# A nanobody against the RimM PRC barrel, swap by swap

The starting design was a nanobody (VHH) modelled against the PRC barrel domain of ribosome maturation factor RimM from Rhodococcus jostii, with its CDR2 and CDR3 resting on the barrel's strands and neighbouring loops.

Target sequence: PDEFYDHELEGLSVRLADGTEVGTVIEVLHSAAGELLSIRRAGDQSGELLVPFVAAIVTSVSVADGVALIDPPEGL

Starting nanobody: EVQLVESGGGVVQPGGSLRLSCAASGFTFSRYLMYWYRQAAGIERELIAYIVMEEITKYVDSVKGRFTISRDNSENTMYLQMNSLRAEDTGLYYCARSSIPYPTIPRVNEDPGHWGQGTLVTVSS

Co-folded model of the target and the binder:
Amino acid sequence: PDEFYDHELEGLSVRLADGTEVGTVIEVLHSAAGELLSIRRAGDQSGELLVPFVAAIVTSVSVADGVALIDPPEGL
Amino acid sequence: EVQLVESGGGVVQPGGSLRLSCAASGFTFSRYLMYWYRQAAGIERELIAYIVMEEITKYVDSVKGRFTISRDNSENTMYLQMNSLRAEDTGLYYCARSSIPYPTIPRVNEDPGHWGQGTLVTVSS
């Protein structure tokens, strides 16, 4: 995928293609195997999702619009 | 059959150290989010640490800096190194596995799909 700085990704609204709000990016986690987005789930303060930052799952990112779209393999 | 077997618990004095192990079998170990939980008497189990892939680790504040989670995928084993133990660390320690593997999206706060039977840690003088 395109290169993004962590601060550009932090705070993005994460949504499904149909517009359903999933949550907000709170952190980008880095490893030798790749990056994960830590997402605080909408409407659940204790909820966290770890979304692999790969094109197959994160289908678009618009820093200007503050939105990232995801297409999870088996839903959420 | 999925099995998670904890070991390494025991009685230790405050300030001491223990290393817990979780031997895993029956699944592709490297594909799952793995957790340590603990349960003190009269309290619900609490997540204390988790490890993603080989190196991404997260801890609750009460153990940060004192406990280290790690995993060895070639040995199908997860570890918890516990240093500077305190009386409040007394409890039954469980390893757990996420309900779904990568690349499916793990839900950290969702009830884990499988649990070990626990290993008891007692911190007392």
């Amino acid at each position: 995928p395109d290169e993004f700085y962590d601060h550009e990704l932090e705070g993005l609204s994460v949504r499904l293609a149909d517009g359903t709000e999933v949550g907000t990016v709170i952190e980008v986690l880095h490893s030798a195997a790749g990056e994960l987005l830590s997402i605080r789930r909408a409407g659940d303060q204790s909820g966290e999702l770890l979304v692999p930052f790969v094109a197959a799952i994160v289908t678009s990112v618009s820093v200007a619009d503050g939105v990232a779209l995801i297409d999870p393999p088996e839903g959420l | 059959e999925v099995q998670l077997v904890e070991s390494g618990g025991g009685v230790v004095q405050p300030g001491g150290s223990l290393r817990l192990s979780c031997a895993a079998s029956g699944f592709t170990f490297s594909r799952y989010l793995m957790y340590w939980y603990r349960q003190a008497a009269g309290i619900e189990r609490e997540l204390i640490a988790y490890i993603v892939m080989e190196e991404i680790t997260k801890y609750v504040d009460s153990v940060k800096g004192r406990f280290t989670i790690s995993r060895d995928n070639s040995e199908n084993t997860m570890y918890l190194q516990m240093n500077s133990l305190r009386a409040e660390d007394t409890g039954l320690y469980y390893c757990a596995r996420s309900s779904i593997p990568y690349p499916t999206i793990p839900r950290v706060n969702e009830d884990p799909g499988h649990w070990g039977q626990g290993t008891l840690v007692t911190v007392s003088s």

Residues are numbered sequentially along each chain, not by an antibody scheme. All structures and outcomes here came from computer prediction, and none was measured in a lab.

In CDR2, the binder's Met53, Glu55 and Ile56 covered a target patch formed by Leu29, Ser31, Ala32 and Leu36, while its Lys58 paired with the target's Glu27. In CDR3, binder residues 105 to 109 ran alongside target residues 46 to 51, joined partly by backbone hydrogen bonds. Each round was compared with the baseline, the best design up to that point.

## Round 1: Y102V

Swapping the binder's Tyr102 for valine left predicted binding about the same, and the baseline stood. This CDR3 tyrosine had only grazed the target's Leu36 and Leu50, so its ring may have had little to contribute. The variant could not be placed reliably, leaving valine's contacts unknown.

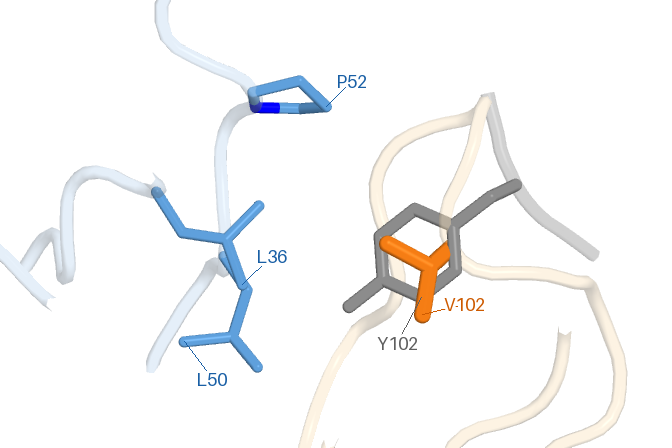
Y102V near the target's Leu36, Leu50 and Pro52, with the old side chain gray, the new one orange and target residues blue. Each close-up shows one of several predicted models, with close polar atoms joined by dashes; the text goes by what most predictions agree on, which may be fewer bonds.

## Round 2: E55Y

With E55Y, computed binding went down, and the swap was dropped. The binder's Glu55 had rested against the target's Ser31 and hydrogen-bonded to the backbone of Ala32. No dependable pose emerged for the variant, but a bulky ring plausibly suited this small polar site less well than a carboxylate.

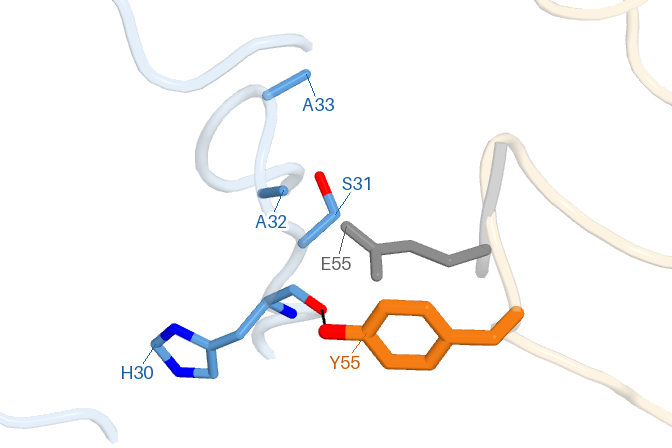
E55Y beside the target's His30, Ser31, Ala32 and Ala33.

## Round 3: N109D

N109D ranked worse, so asparagine stayed. The binder's Asn109 had hydrogen-bonded to the target's Ser46 backbone and touched Gly47. Aspartate has a similar shape but lacks the amide's hydrogen-bond donor, and its charge might have been unwelcome near the target's Asp44 and Glu48. The new pose was too uncertain to check either idea.

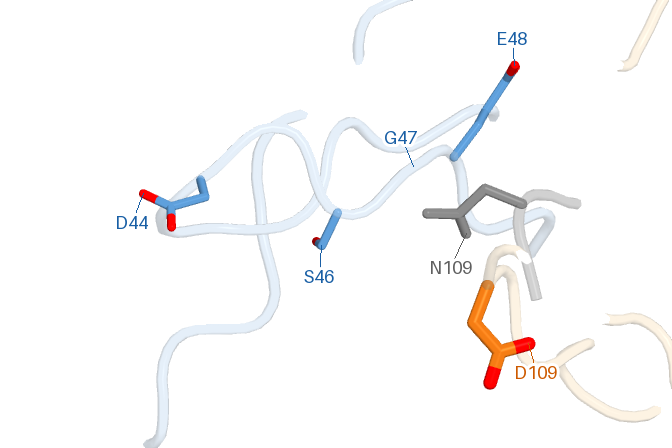
N109D with the target's Asp44, Ser46, Gly47 and Glu48.

## Round 4: I56F and V108I

Together, I56F and V108I reduced predicted binding, and neither was kept. The binder's Ile56 had nestled among the target's Leu29, Ser31 and Leu36, while its Val108 lay against the target's Glu48 and Leu50, bonding backbone to backbone with Glu48. Both swaps added bulk and may have crowded the interface, but the variant had no reliable placement and neither could be singled out.

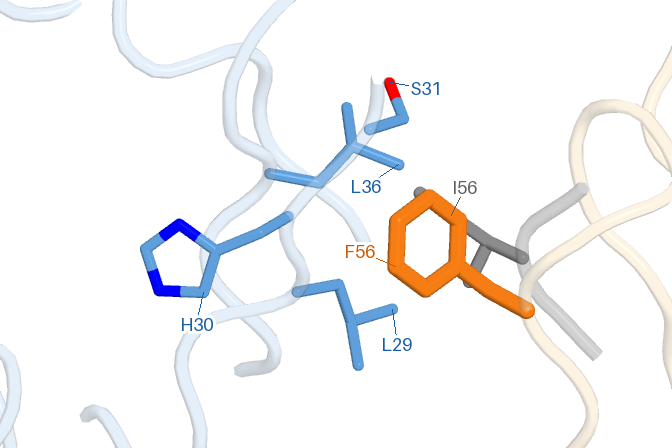
I56F among the target's Leu29, His30, Ser31 and Leu36.

## Round 5: R107D

R107D improved predicted binding and became the baseline. The binder's Arg107 had touched the target's Leu49 and Leu76 and hydrogen-bonded to the Leu76 backbone, but it held a positive charge close to the target's Arg41. Aspartate formed a salt bridge with Arg41, hydrogen-bonded to the Glu48 backbone and lay against Gly47 and Leu49.

Turning repulsion into attraction probably outweighed the costs: the new acid sat near the target's Asp44, and the binder lost hydrogen bonds from its Tyr50 and Pro106.

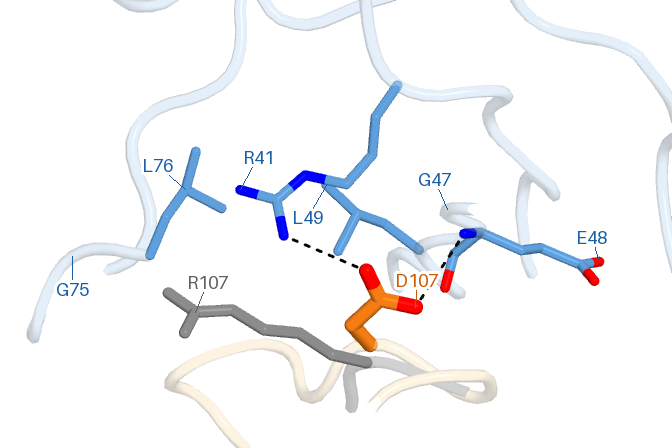
R107D with the target's Arg41, Gly47, Glu48, Leu49 and Leu76.

## Round 6: T104G

Predicted binding was essentially unchanged by T104G, so the baseline kept threonine. The binder's Thr104 had leaned on the target's Glu74, whereas glycine only skimmed Leu50, Pro52 and Pro73. Elsewhere, the binder's Pro106 regained its backbone bond to the target's Leu50, while its Glu55 lost hold of the target's Ser31 and Ala32. Gains and losses may have cancelled.

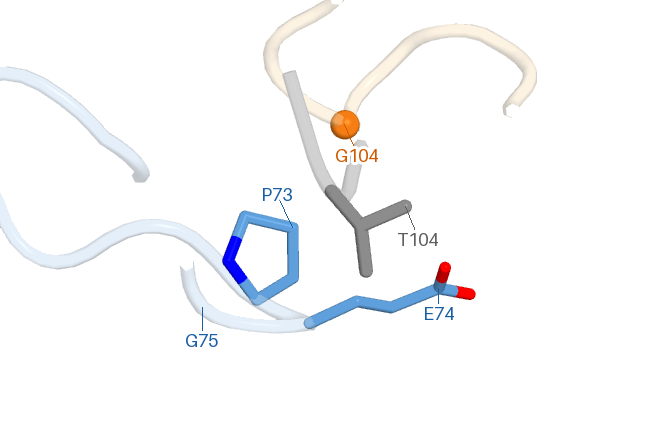
T104G beside the target's Pro73, Glu74 and Gly75.

## Round 7: Y102I and T104G

Combining Y102I with T104G sent computed binding sharply up, and both swaps were carried forward. In the baseline, the binder's Tyr102 had hydrogen-bonded to the target's Leu50 backbone and touched Leu50 and Pro52. Isoleucine settled against the target's Leu36 instead, while Gly104 gave up threonine's contact with the target's Glu74. The binder's Leu33, Met53 and Ile56 gained contacts with the target's Leu50, Ala33 and His30 respectively, although some other CDR2 packing was lost.

Since T104G alone had made little difference, Ile102 appeared important, perhaps through a better hydrophobic fit. It may still have needed glycine's flexibility, as it was never tried without it.

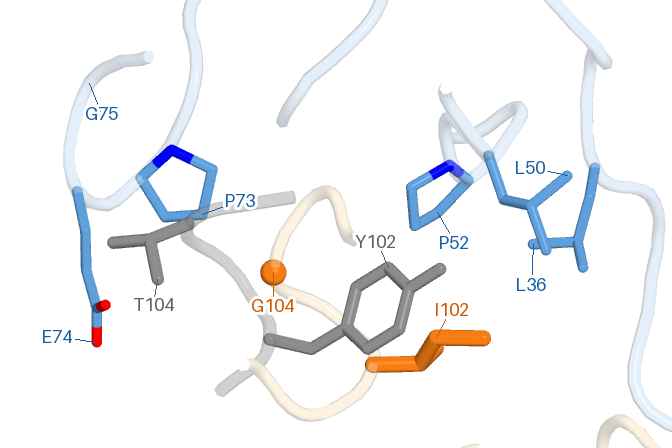
Y102I and T104G with the target's Leu36, Leu50, Pro52, Pro73 and Glu74.

## Round 8: I56H and K58V

The pair I56H and K58V ranked far worse and was discarded. The binder's Ile56 had covered the target's Leu29, His30 and Ser31, and its Lys58 had formed a salt bridge with the target's Glu27. Histidine is more polar than isoleucine, and valine cannot pair with an acid. Either swap could have mattered, and no trustworthy pose was available.

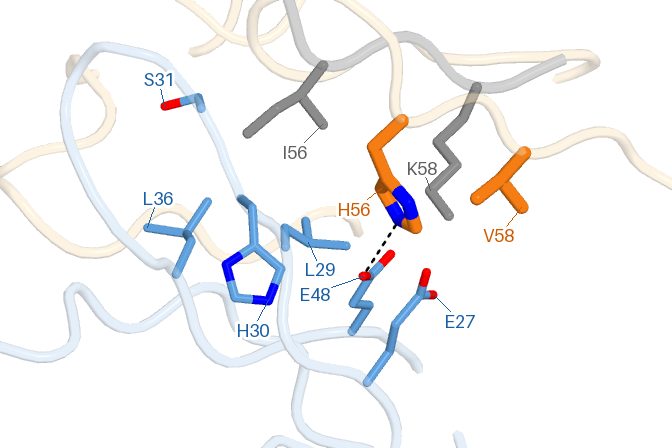
I56H and K58V near the target's Glu27, Leu29, His30 and Ser31.

## Round 9: K58H and V108F

By the model, K58H with V108F was much less likely to bind, and the baseline held. Histidine, shorter than lysine and mostly neutral, was probably a poorer partner for the target's Glu27. Phenylalanine may have been too large where the binder's Val108 had met the target's Glu48 backbone and Leu50. The pose was uncertain, and the two effects could not be separated.

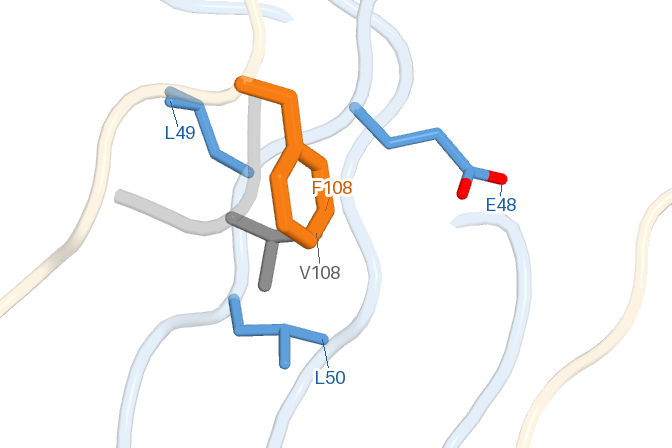
V108F by the target's Glu48, Leu49 and Leu50, with the old binder laid onto the new pose.

## Round 10: D107L

D107L greatly reduced predicted binding, so aspartate was retained. Leucine still lay against the target's Arg41, Gly47, Glu48 and Leu49, but the salt bridge to Arg41 and the hydrogen bond to the Glu48 backbone were gone. The binder's Asn109 also lost its bond to the target's Ser46. Packing apparently could not replace these polar interactions.

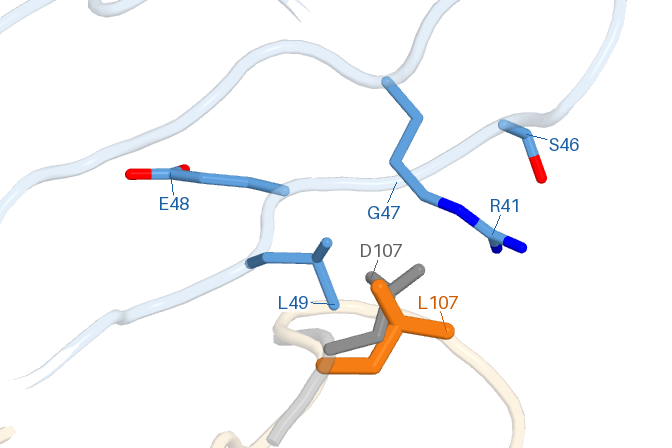
D107L against the target's Arg41, Gly47, Glu48 and Leu49.

## Round 11: V52E and I56Q

Computed binding fell steeply with V52E and I56Q, and both were set aside. The binder's Val52 had sat just within reach of the target's Leu36 and Leu50, and its Ile56 against target residues 29 to 31. Putting a charge and an amide near these leucines plausibly carried a cost in shedding water, though the variant gave no firm pose and neither swap was tested alone.

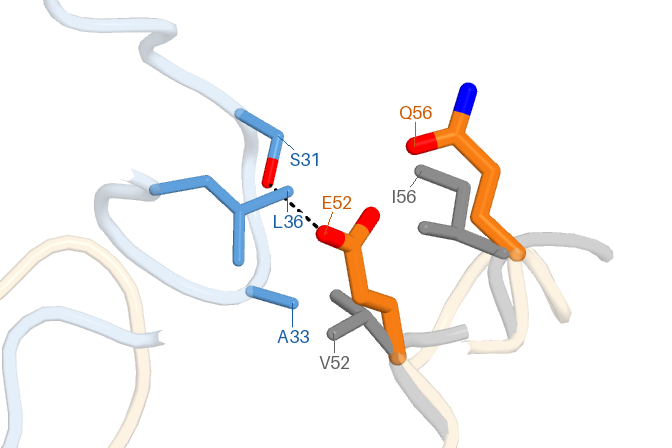
V52E and I56Q near the target's Ser31, Ala33 and Leu36, with the old binder laid onto the new pose.

## Round 12: P106F

P106F ranked far below the baseline and was not adopted. Phenylalanine preserved the backbone hydrogen bond to the target's Leu50 but lost proline's packing against that residue. The binder's Leu33, Ile102 and Ile105 also came away from the target's Leu50, Leu36 and Leu49 respectively, despite some gains in CDR2. Proline's compact, rigid ring may have held CDR3 in a shape that supported those contacts.

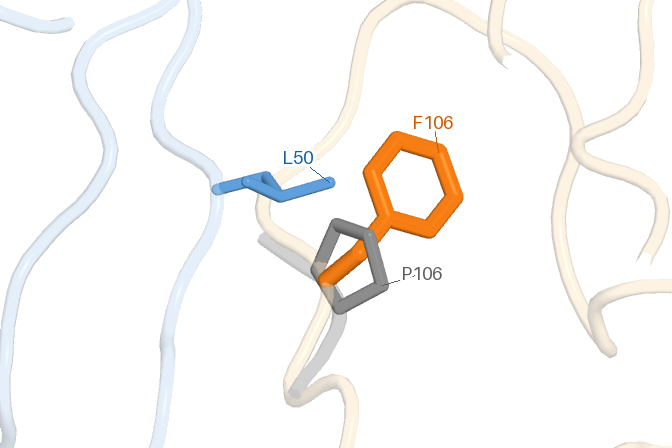
P106F beside the target's Leu50.

## Round 13: D107K

Under D107K, predicted binding dropped heavily, and the baseline was kept. Lysine touched the target's Arg41 and Leu49, but it replaced the salt bridge with a positive charge beside Arg41 and lost the bond to the Glu48 backbone. As with the original arginine, charge repulsion was a likely contributor.

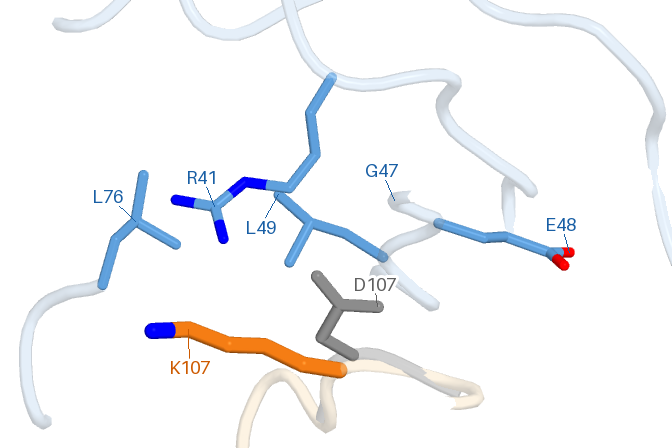
D107K with the target's Arg41, Gly47, Glu48, Leu49 and Leu76.

## Round 14: Y50F

Y50F ranked about level with the baseline, which kept tyrosine. By this stage the binder's Tyr50 only brushed the target's Glu48, and phenylalanine made similarly faint contact with the target's Leu50. Packing shifted elsewhere in both directions. The hydroxyl group seemed to matter little in this setting.

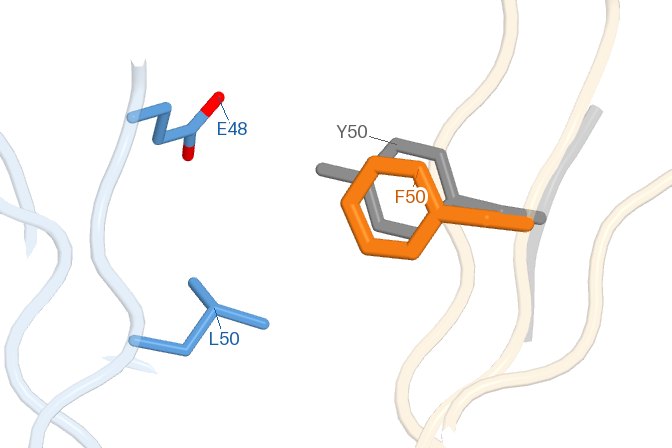
Y50F near the target's Glu48 and Leu50.

## Round 15: D107E

D107E lowered computed binding and was not kept. Glutamate preserved the salt bridge with the target's Arg41, but it lost the Glu48 backbone bond and the Gly47 contact, and it approached the target's negatively charged Asp44. Charge alone was apparently not enough, and aspartate's shorter reach seemed to fit better.

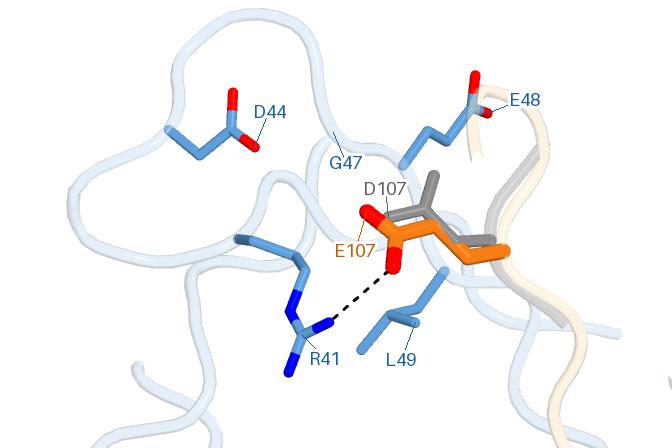
D107E among the target's Arg41, Asp44, Gly47, Glu48 and Leu49.

## Round 16: G104W

G104W made no clear difference to predicted binding, so glycine remained. Where glycine had hardly met the target, tryptophan spread across its Pro73, Glu74, Gly75 and Leu76. However, the binder's Ile105 and Pro106 lost packing against the target's Leu76 and Leu50 respectively, which may have offset the added surface.

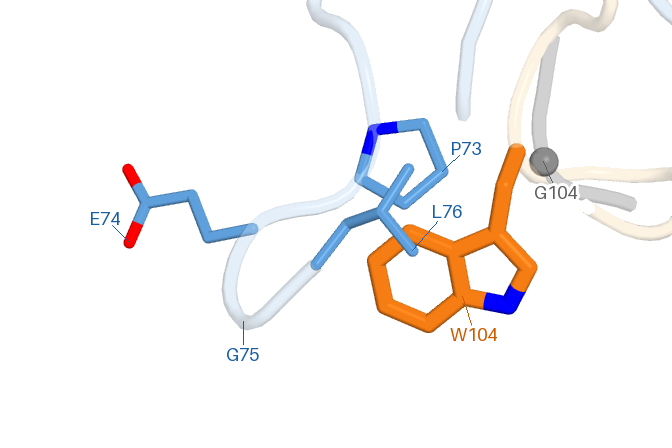
G104W along the target's Pro73, Glu74, Gly75 and Leu76.

## Round 17: E55D

E55D ranked slightly better and entered the baseline. Aspartate kept glutamate's contact with the target's Ser31 and its hydrogen bond to the Ala32 backbone, and it added a hydrogen bond to Ser31. The shorter side chain probably placed the carboxylate a little more neatly.

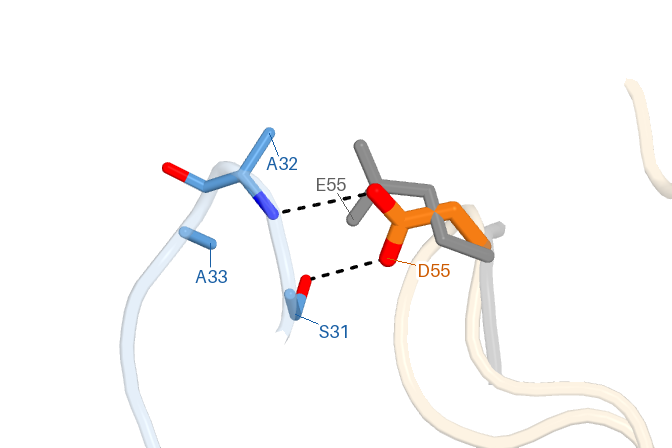
E55D beside the target's Ser31, Ala32 and Ala33.

## Round 18: K58R and P103L

With K58R and P103L, computed binding held roughly steady, and neither was carried forward. Arginine maintained the salt bridge to the target's Glu27. Leucine rested on the target's Pro52, which the binder's Pro103 had only grazed. Contact with the target's Leu36 shifted from CDR3 to CDR2 and some packing on its Leu50 was lost, suggesting a rearrangement without net benefit.

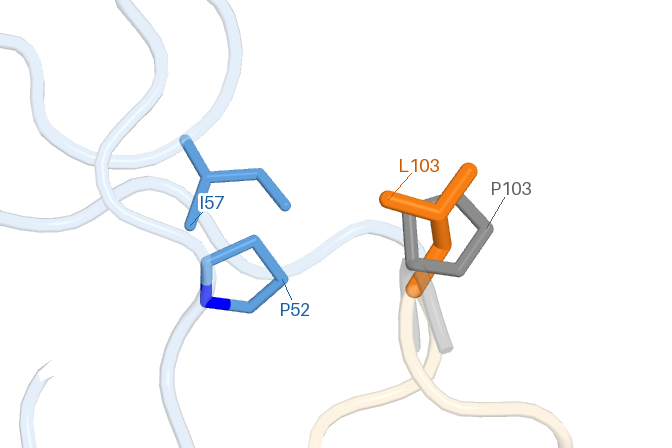
P103L near the target's Pro52 and Ile57.

## The final design: E55D, Y102I, T104G and R107D

The best design overall came from round 17. It ranked far better than the start, and its interface was predicted with moderate confidence.

Final nanobody: EVQLVESGGGVVQPGGSLRLSCAASGFTFSRYLMYWYRQAAGIERELIAYIVMEDITKYVDSVKGRFTISRDNSENTMYLQMNSLRAEDTGLYYCARSSIPIPGIPDVNEDPGHWGQGTLVTVSS

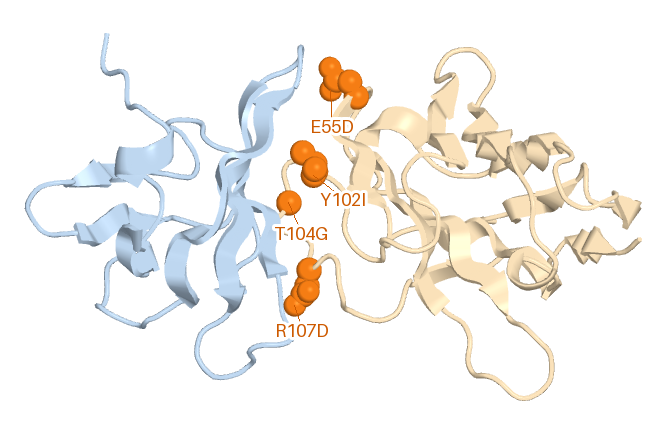
The final complex, with the target pale blue, the binder pale orange and side chains that differ from the start as orange spheres.

## What this target wanted from a binder

The predictions favored a CDR3 lying closely along the target's Glu48 to Leu50 strand. The clearest preference was for aspartate at binder position 107, where it reached both the target's Arg41 and the Glu48 backbone. Glutamate, leucine, lysine and arginine all ranked lower. Around it, the binder's Pro106 and Val108 supplied backbone hydrogen bonds and compact packing, and its Asn109 offered a neutral amide to the target's Ser46 backbone. The binder's Ile105 filled a hydrophobic patch but was never varied.

Isoleucine at binder position 102, against the target's Leu36, was favored when introduced with Gly104. In CDR2, the preferred arrangement was a short acid at 55 for the target's Ser31 and Ala32, an aliphatic side chain at 56, and a positive charge at 58 for the target's Glu27. The evidence for 56 and 58 came only from paired swaps.

Binder position 104 tolerated very different sizes, and position 50 did not need its hydroxyl. The predictions argued against a positive or purely hydrophobic side chain at 107, an acid at 109, and aromatic bulk at 55 or 106. Less directly, they also discouraged larger residues at 108 and polar ones at 52 and 56.